The target was the bacterial UPF0102 protein A2W19_15135.

Target sequence: MSNESSKELGESGEKCAAAFLNEKSFDILKRNFRYGRSGEIDIIAKRNNLIVFVEVKNRTSDRFGGALYSISSKKKRNLKLAAKAFLSFHPEYNRPDYTFRFDLISITDNTVEWIEDIVR

Starting nanobody, numbered sequentially along the chain: EVQLVESGGGVVQPGGSLRLSCVASRIISDDNIMAWYRQTPGNQRDWLATIFPGNIVAYADSVKGRFTVSRDNAKNTVYLQMNSLRPEDTALYYCRDSNNKYWGQGTLVTVSS

Predicted starting complex, target first:
């Protein structure tokens, strides 16, 4: 059993998620992007004309049986604000030919699950 | 320079099982990200499974529940256990060291009656 701290577990999960995205042919643009009080986007990645803003959750055990992770309305709002800030700093991506999506990568019981389009 | 050698391929009937092995020429540690792909003629290589540090795993939807990736670092070996094989699983199977972007030469799996 790993004796990692919560901080180390979070960093390990983000490294794994970034590597998983690379396996799906994404390039990592930014990790741990934060702007003001909007919160943080764990990974921002790009594949062709698609930019994904990714939330990473690392769950070692789910006492509720591994149900799908749901994101609160407040968290969704904060993700949108952080993404808007990112695009304001990167006008090269803030163009009509780019598509933007918010995704979740959950690591539950040592298995990666990728849930696309979690914010509408 | 890393060399990856796949083995364990062969001919098997539908519903059968095979275990593929991928042996690396140098030590594989827990920091290595190792993956399995397959390819049919005229198509790009399809990702199947990856094993990450801490033995975290990811699977393509097409093989979830049928294929299992694992590793034995003491033997410098990564495995792909393939169960409930189907004719569409017929392909050349490749091992990949994703950290260093090395590929093996592949091992052929044929699933036919």

All structures and binding effects were computed with a model rather than measured.

## Variant 1: F52L, I56L and V57I

Three CDR2 residues of the binder changed together. F52 had packed against target C16, A19 and F20, and I56 against target C16, I107 and N110. V57 had made backbone hydrogen bonds with target N110 and V112 and rested on T111.

Following these mutations, the binder was predicted to bind far less tightly. The model could not place it reliably on the target. All three side chains remained hydrophobic, suggesting that shape mattered here, but no single mutation could be blamed.

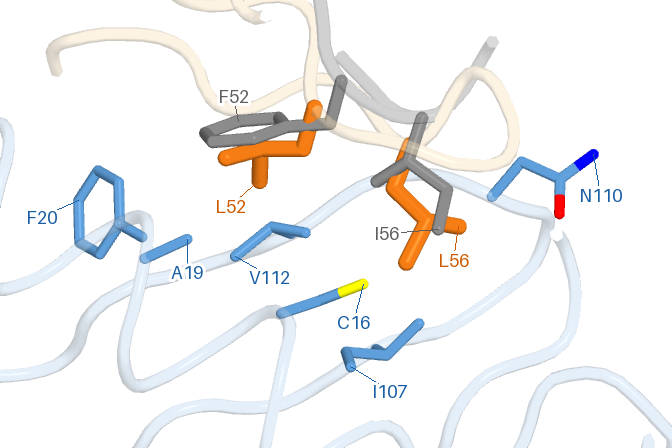
I56L and F52L near target C16, A19, F20, I107 and N110, with old side chains in gray, new ones in orange and target residues in blue. Each close-up shows one of several predicted models, with close polar atoms joined by dashes; only those that persist from model to model count as bonds in the text.

## Variant 2: N55Y, I56P and R96F

In the binder's CDR2, N55 had grazed target N110, while I56 lay against target C16, I107 and N110. R96, in CDR3, had no steady partner.

Versus the working design, still the starting sequence, this variant was predicted to bind far worse. No dependable binding arrangement emerged. Proline restricts the backbone and could have distorted CDR2, although either new aromatic ring might also have contributed.

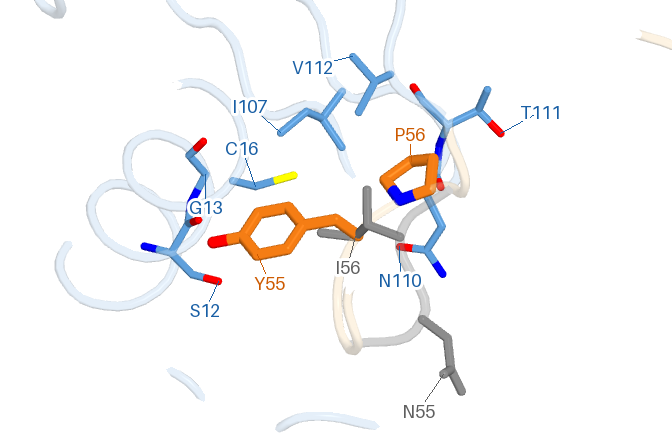
N55Y and I56P laid onto the earlier design's pose, near target C16, I107, N110 and V112.

## Variant 3: I56D

This mutation alone replaced the binder isoleucine that touched target C16, I107 and N110.

When I56D was introduced, predicted binding declined sharply. The binder's position on the target became uncertain. Aspartate probably gave up hydrophobic packing while putting a charge beside nonpolar side chains, where shedding its water would be costly.

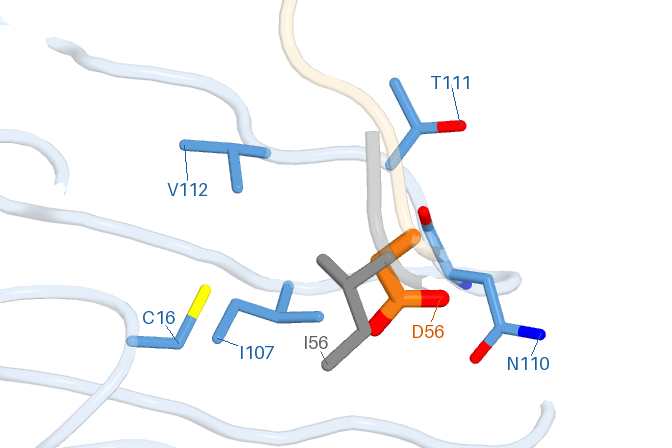
I56D laid onto the earlier design's pose, near target C16, I107 and N110.

## Variant 4: D31E

Binder D31, in CDR1, had made no consistent contact with the target.

Essentially no effect on affinity was expected from D31E, and it was not retained. Glutamate kept the negative charge and reached one methylene group farther, but it too found no partner in this design.

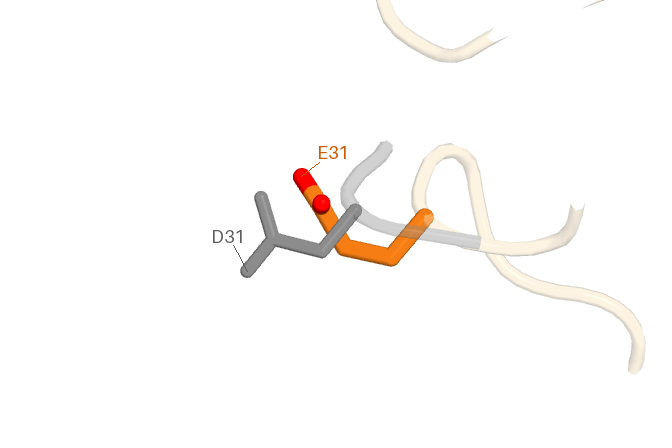
D31E, with no target residue close enough to be drawn.

## Variant 5: S29D

Binder S29, also in CDR1, had likewise stayed clear of the target.

Introduced into the working design, S29D produced no net change in predicted binding and was set aside. The aspartate made no steady contact either, so its added charge probably just faced solvent.

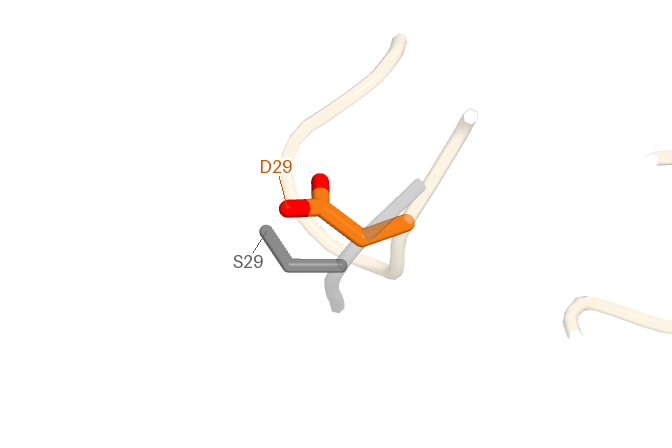
S29D, with no target residue near enough to appear.

## Variant 6: G54Y

Binder G54, in CDR2, had only brushed target N110.

With G54Y, predicted binding stayed about where it was, and the glycine was kept. The tyrosine did pack against target S12. A ring resting on a small polar residue may have buried too little nonpolar surface to matter.

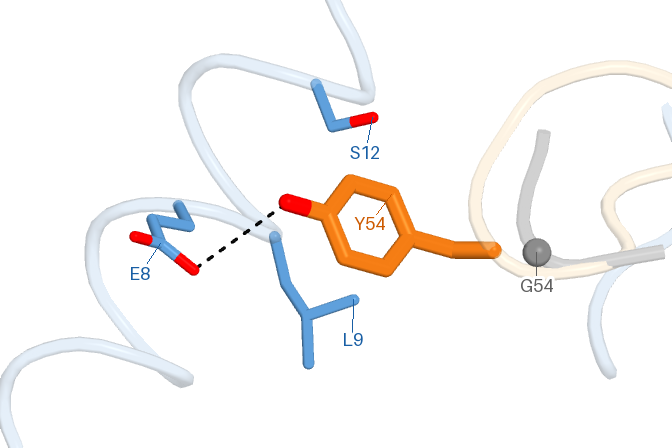
G54Y near target E8, L9 and S12.

## Variant 7: I33D, T50S and R96Q

Binder I33, in CDR1, had lightly touched target A19, and T50, in CDR2, had lightly touched target E23. Binder R96 had no lasting contact.

Following these mutations, the binder was expected to hold the target far less tightly. The model settled on no convincing complex. Adding an acid and removing a base may have made this face of the binder unfavorable to the negatively charged target E23, though the mutations were not separated.

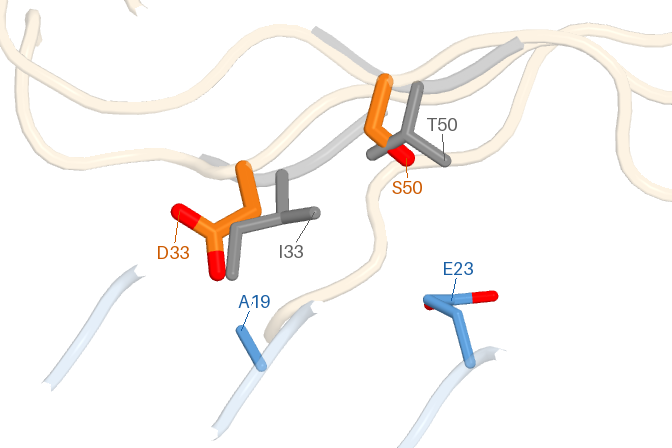
I33D and T50S near target A19 and E23.

## Variant 8: A35G, F52M and R96Y

Binder A35, in CDR1, had just reached target E23, F52 had covered target C16, A19 and F20, and R96 had no regular partner.

Versus the working design, this combination bound far worse in the prediction. Its placement was unreliable, leaving no contacts to interpret. Greater flexibility from glycine and methionine was one possible cause, and loss of the arginine's charge was another.

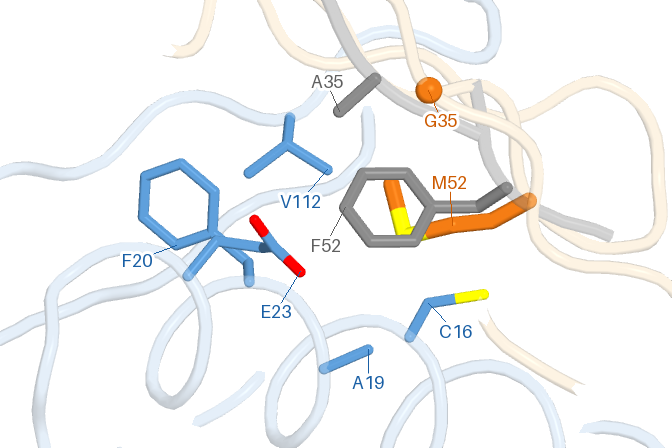
F52M and A35G near target C16, A19, F20 and E23.

## Variant 9: V57F

Binder V57 had paired its backbone with target N110 and V112, while its side chain lay on target T111.

When V57F was introduced, modelled binding held steady, and valine stayed in the working design. Phenylalanine preserved the backbone hydrogen bonds but no longer packed on T111. This position apparently contributed mainly through its backbone, which a different side chain could leave intact.

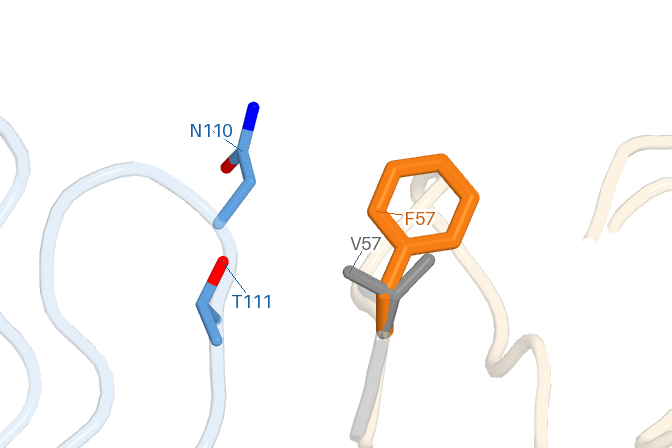
V57F beside target N110 and T111.

## Variant 10: D31E, N32S and I33V

Three consecutive CDR1 residues of the binder changed. D31 and N32 had no steady target contacts, and I33 had skimmed target A19.

The predicted effect on affinity was beneficial, and all three mutations entered the working design. Binder E31 and S32 still had no partners, while V33 lightly touched target E23. These contacts did not explain the gain. D31E had been neutral alone, which pointed to the other mutations or the combination, perhaps acting through the shape of the loop.

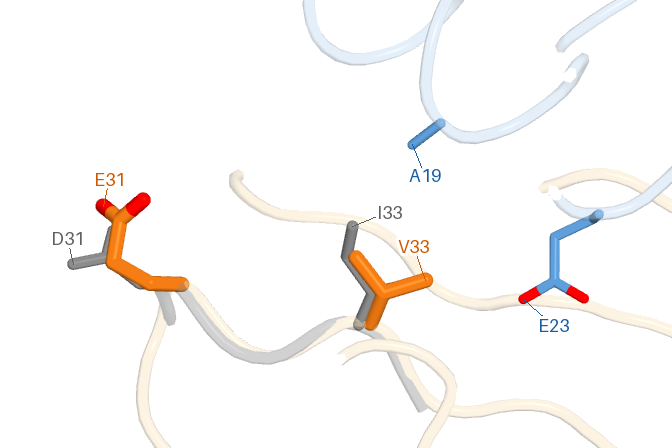
I33V and D31E, with target A19 and E23.

## Variant 11: V33H, T50R and F52M

Binder V33 and T50 had each made glancing contact with target E23, and F52 had packed on target C16, A19 and F20.

Introduced into the new working design, these mutations produced a large loss in predicted binding. No trustworthy complex was obtained. Arginine might have been expected to complement E23, but it and histidine were bulkier than the residues they replaced and may have crowded the target helix. The share due to methionine was unknown.

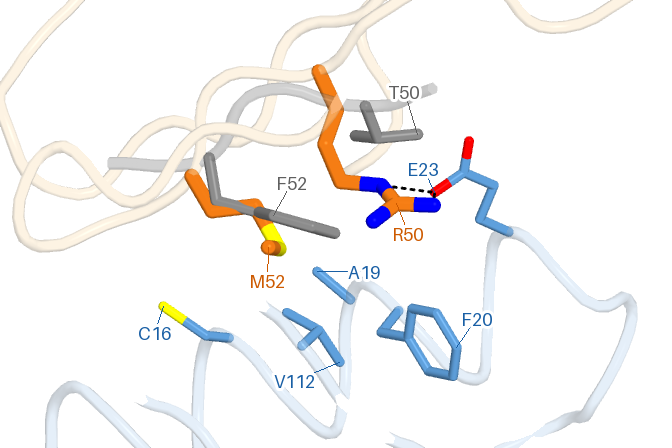
F52M and T50R near target C16, A19, F20 and E23.

## Variant 12: V33Y

Here only binder V33, at the fringe of target E23, was changed.

With V33Y, predicted binding went down, and the mutation was discarded. Tyrosine packed against target A19 and E23, so more contact did not mean a better interface. The large ring may have hindered close seating against the helix or shielded the E23 carboxylate from water.

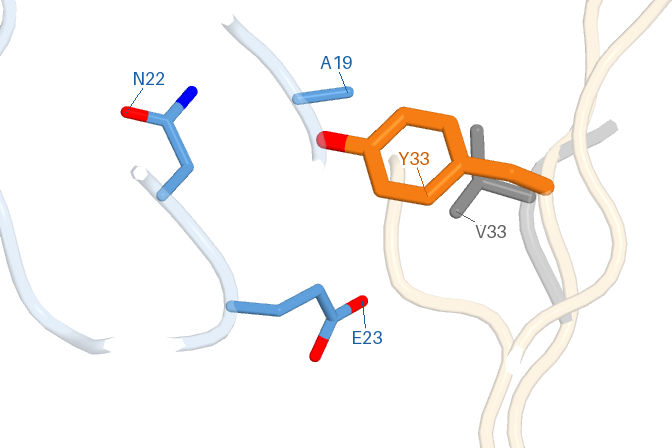
V33Y near target A19, N22 and E23.

## Variant 13: I56F

Binder I56 had nestled among target C16, I107 and N110.

Following I56F, the binder was predicted to bind far less tightly. The model could no longer dock it with confidence. Phenylalanine was hydrophobic like isoleucine, so its broad, rigid ring was probably a poor fit for this space.

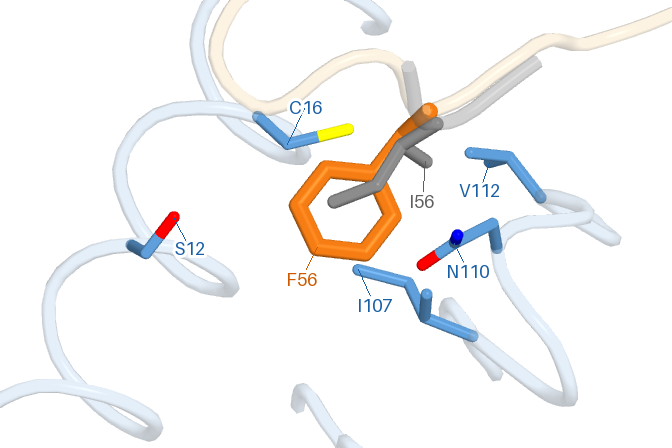
I56F among target C16, I107, N110 and V112.

## Variant 14: I56L

The same binder isoleucine, packed on target C16, I107 and N110, was exchanged for its isomer.

Versus the working design, I56L was predicted to bind worse and was not kept. Leucine reached the same target residues, but neighboring binder V57 lost its packing on target T111. V57F had lost that contact without penalty, so it was unlikely to be the whole cause. Moving the side-chain branch one carbon outward probably spoiled a close fit, consistent with the larger losses for aspartate and phenylalanine.

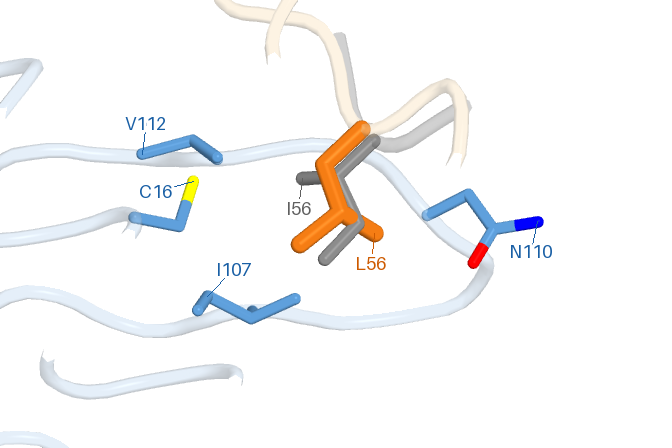
I56L among target C16, I107, N110 and V112.

## Variant 15: F52L

The ring of binder F52 had lain across the target helix at C16, A19 and F20.

When F52L was introduced alone, predicted binding improved greatly, and this variant became the working design. Leucine kept the same partners, and contacts appeared elsewhere. Binder E31 formed a salt bridge with target K15, binder P53 packed on K15, and framework Y37 packed on target E23.

The smaller hydrophobic side chain probably let the binder settle closer to the helix. The same mutation had been part of the large loss in variant 1, where its companions or the original CDR1 may have masked its benefit.

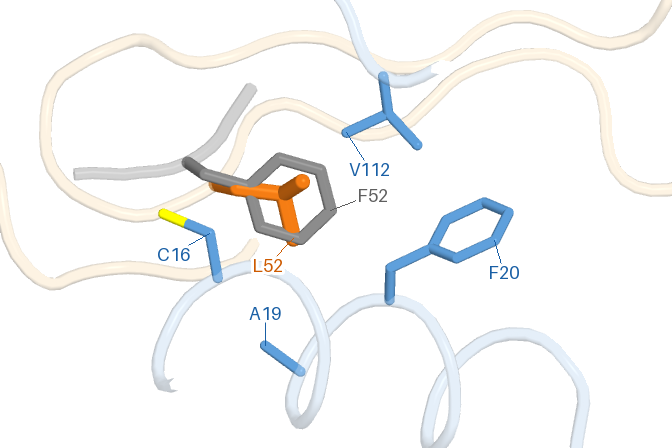
F52L against target C16, A19, F20 and V112.

## Variant 16: R96E

Binder R96, without a steady partner in the starting design, formed a salt bridge with target E23 in the current working design.

The expected effect of R96E on affinity was strongly detrimental. The complex had no well-defined arrangement. Reversing the charge presumably turned attraction to E23 into repulsion. Every earlier variant that replaced this arginine had also fared badly, although each carried other mutations.

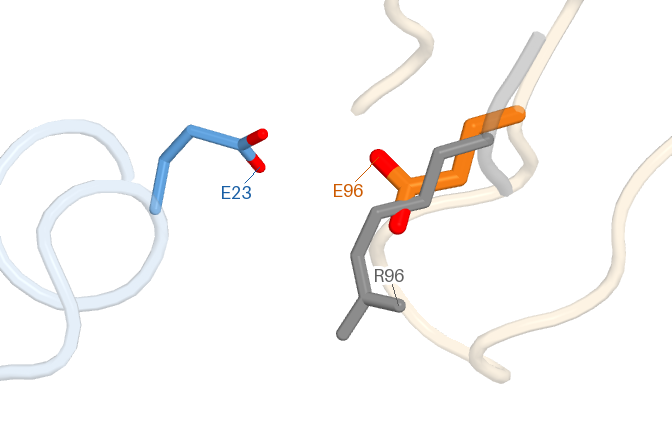
R96E near target E23.

## Variant 17: V57L

Binder V57 still made backbone hydrogen bonds with target N110 and V112 and touched T111.

Introduced into the working design, V57L produced no net change in computed binding and was not adopted. Like phenylalanine, leucine kept the backbone pairing and gave up the T111 packing, reinforcing the inference that this side chain mattered little.

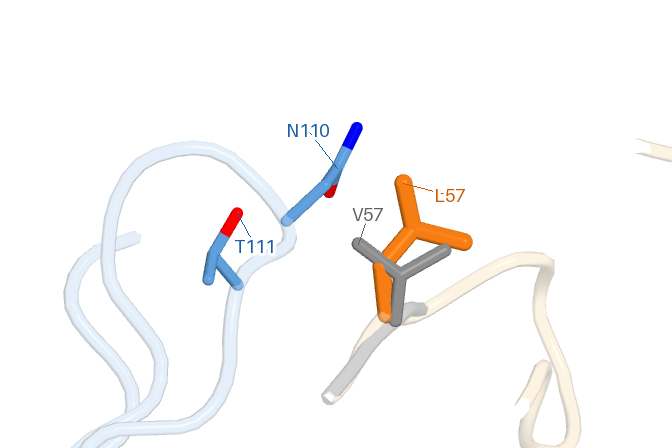
V57L beside target N110 and T111.

## Variant 18: V33Y, T50Y and I56H

Binder V33 had grazed target A19 and E23, and T50 now both hydrogen-bonded to and packed on E23. Binder I56 had remained against target C16, I107 and N110.

With these three mutations, predicted binding fell steeply. No credible binding mode was found. V33Y had already been unfavorable alone, as had every single replacement of I56. Three added rings probably overcrowded the interface, though their separate effects were unresolved.

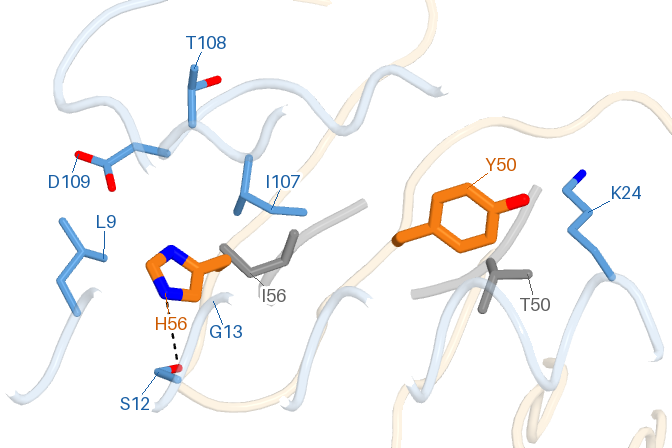
I56H and T50Y, with target residues including S12, G13, K24 and I107.

## What the predictions favor

The best design overall was variant 15, carrying D31E, N32S, I33V and F52L. It was predicted to bind far better than the starting nanobody, with a confidently modelled interface.

Final sequence: EVQLVESGGGVVQPGGSLRLSCVASRIISDESVMAWYRQTPGNQRDWLATILPGNIVAYADSVKGRFTVSRDNAKNTVYLQMNSLRPEDTALYYCRDSNNKYWGQGTLVTVSS

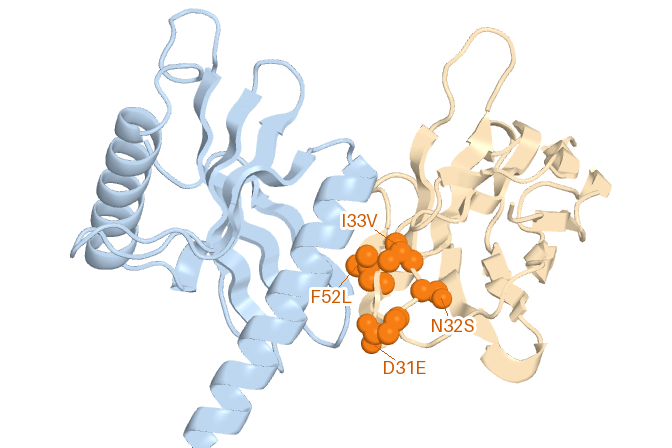
The final complex, with the target in pale blue, the binder in pale orange and side chains that differ from the start as orange spheres.

The predictions favored a closely fitted hydrophobic surface over target C16, A19, F20 and I107. Leucine was preferred to phenylalanine at binder position 52, and isoleucine to every alternative tried at 56. Binder W47, P53 and A58 completed the packing, although they were never varied. Position 57 supplied backbone hydrogen bonds to target N110 and V112 and accepted valine, leucine or phenylalanine about equally.

Around this core, the models favored partners for the target's charges. Target E23 received a salt bridge from binder R96 and hydrogen bonds from Y37, T50 and S98. Target K15 paired with binder E31, although that glutamate was never shown to help by itself.

The changes to avoid were an acid at binder position 56 or 96, any other tested replacement of I56, and a bulky ring at 33. Larger residues at 50 and methionine at 52 appeared only in unfavorable combinations, so the evidence against them was weaker. Overall, the predictions favored compact, well-shaped side chains in the core and complementary charges beside it.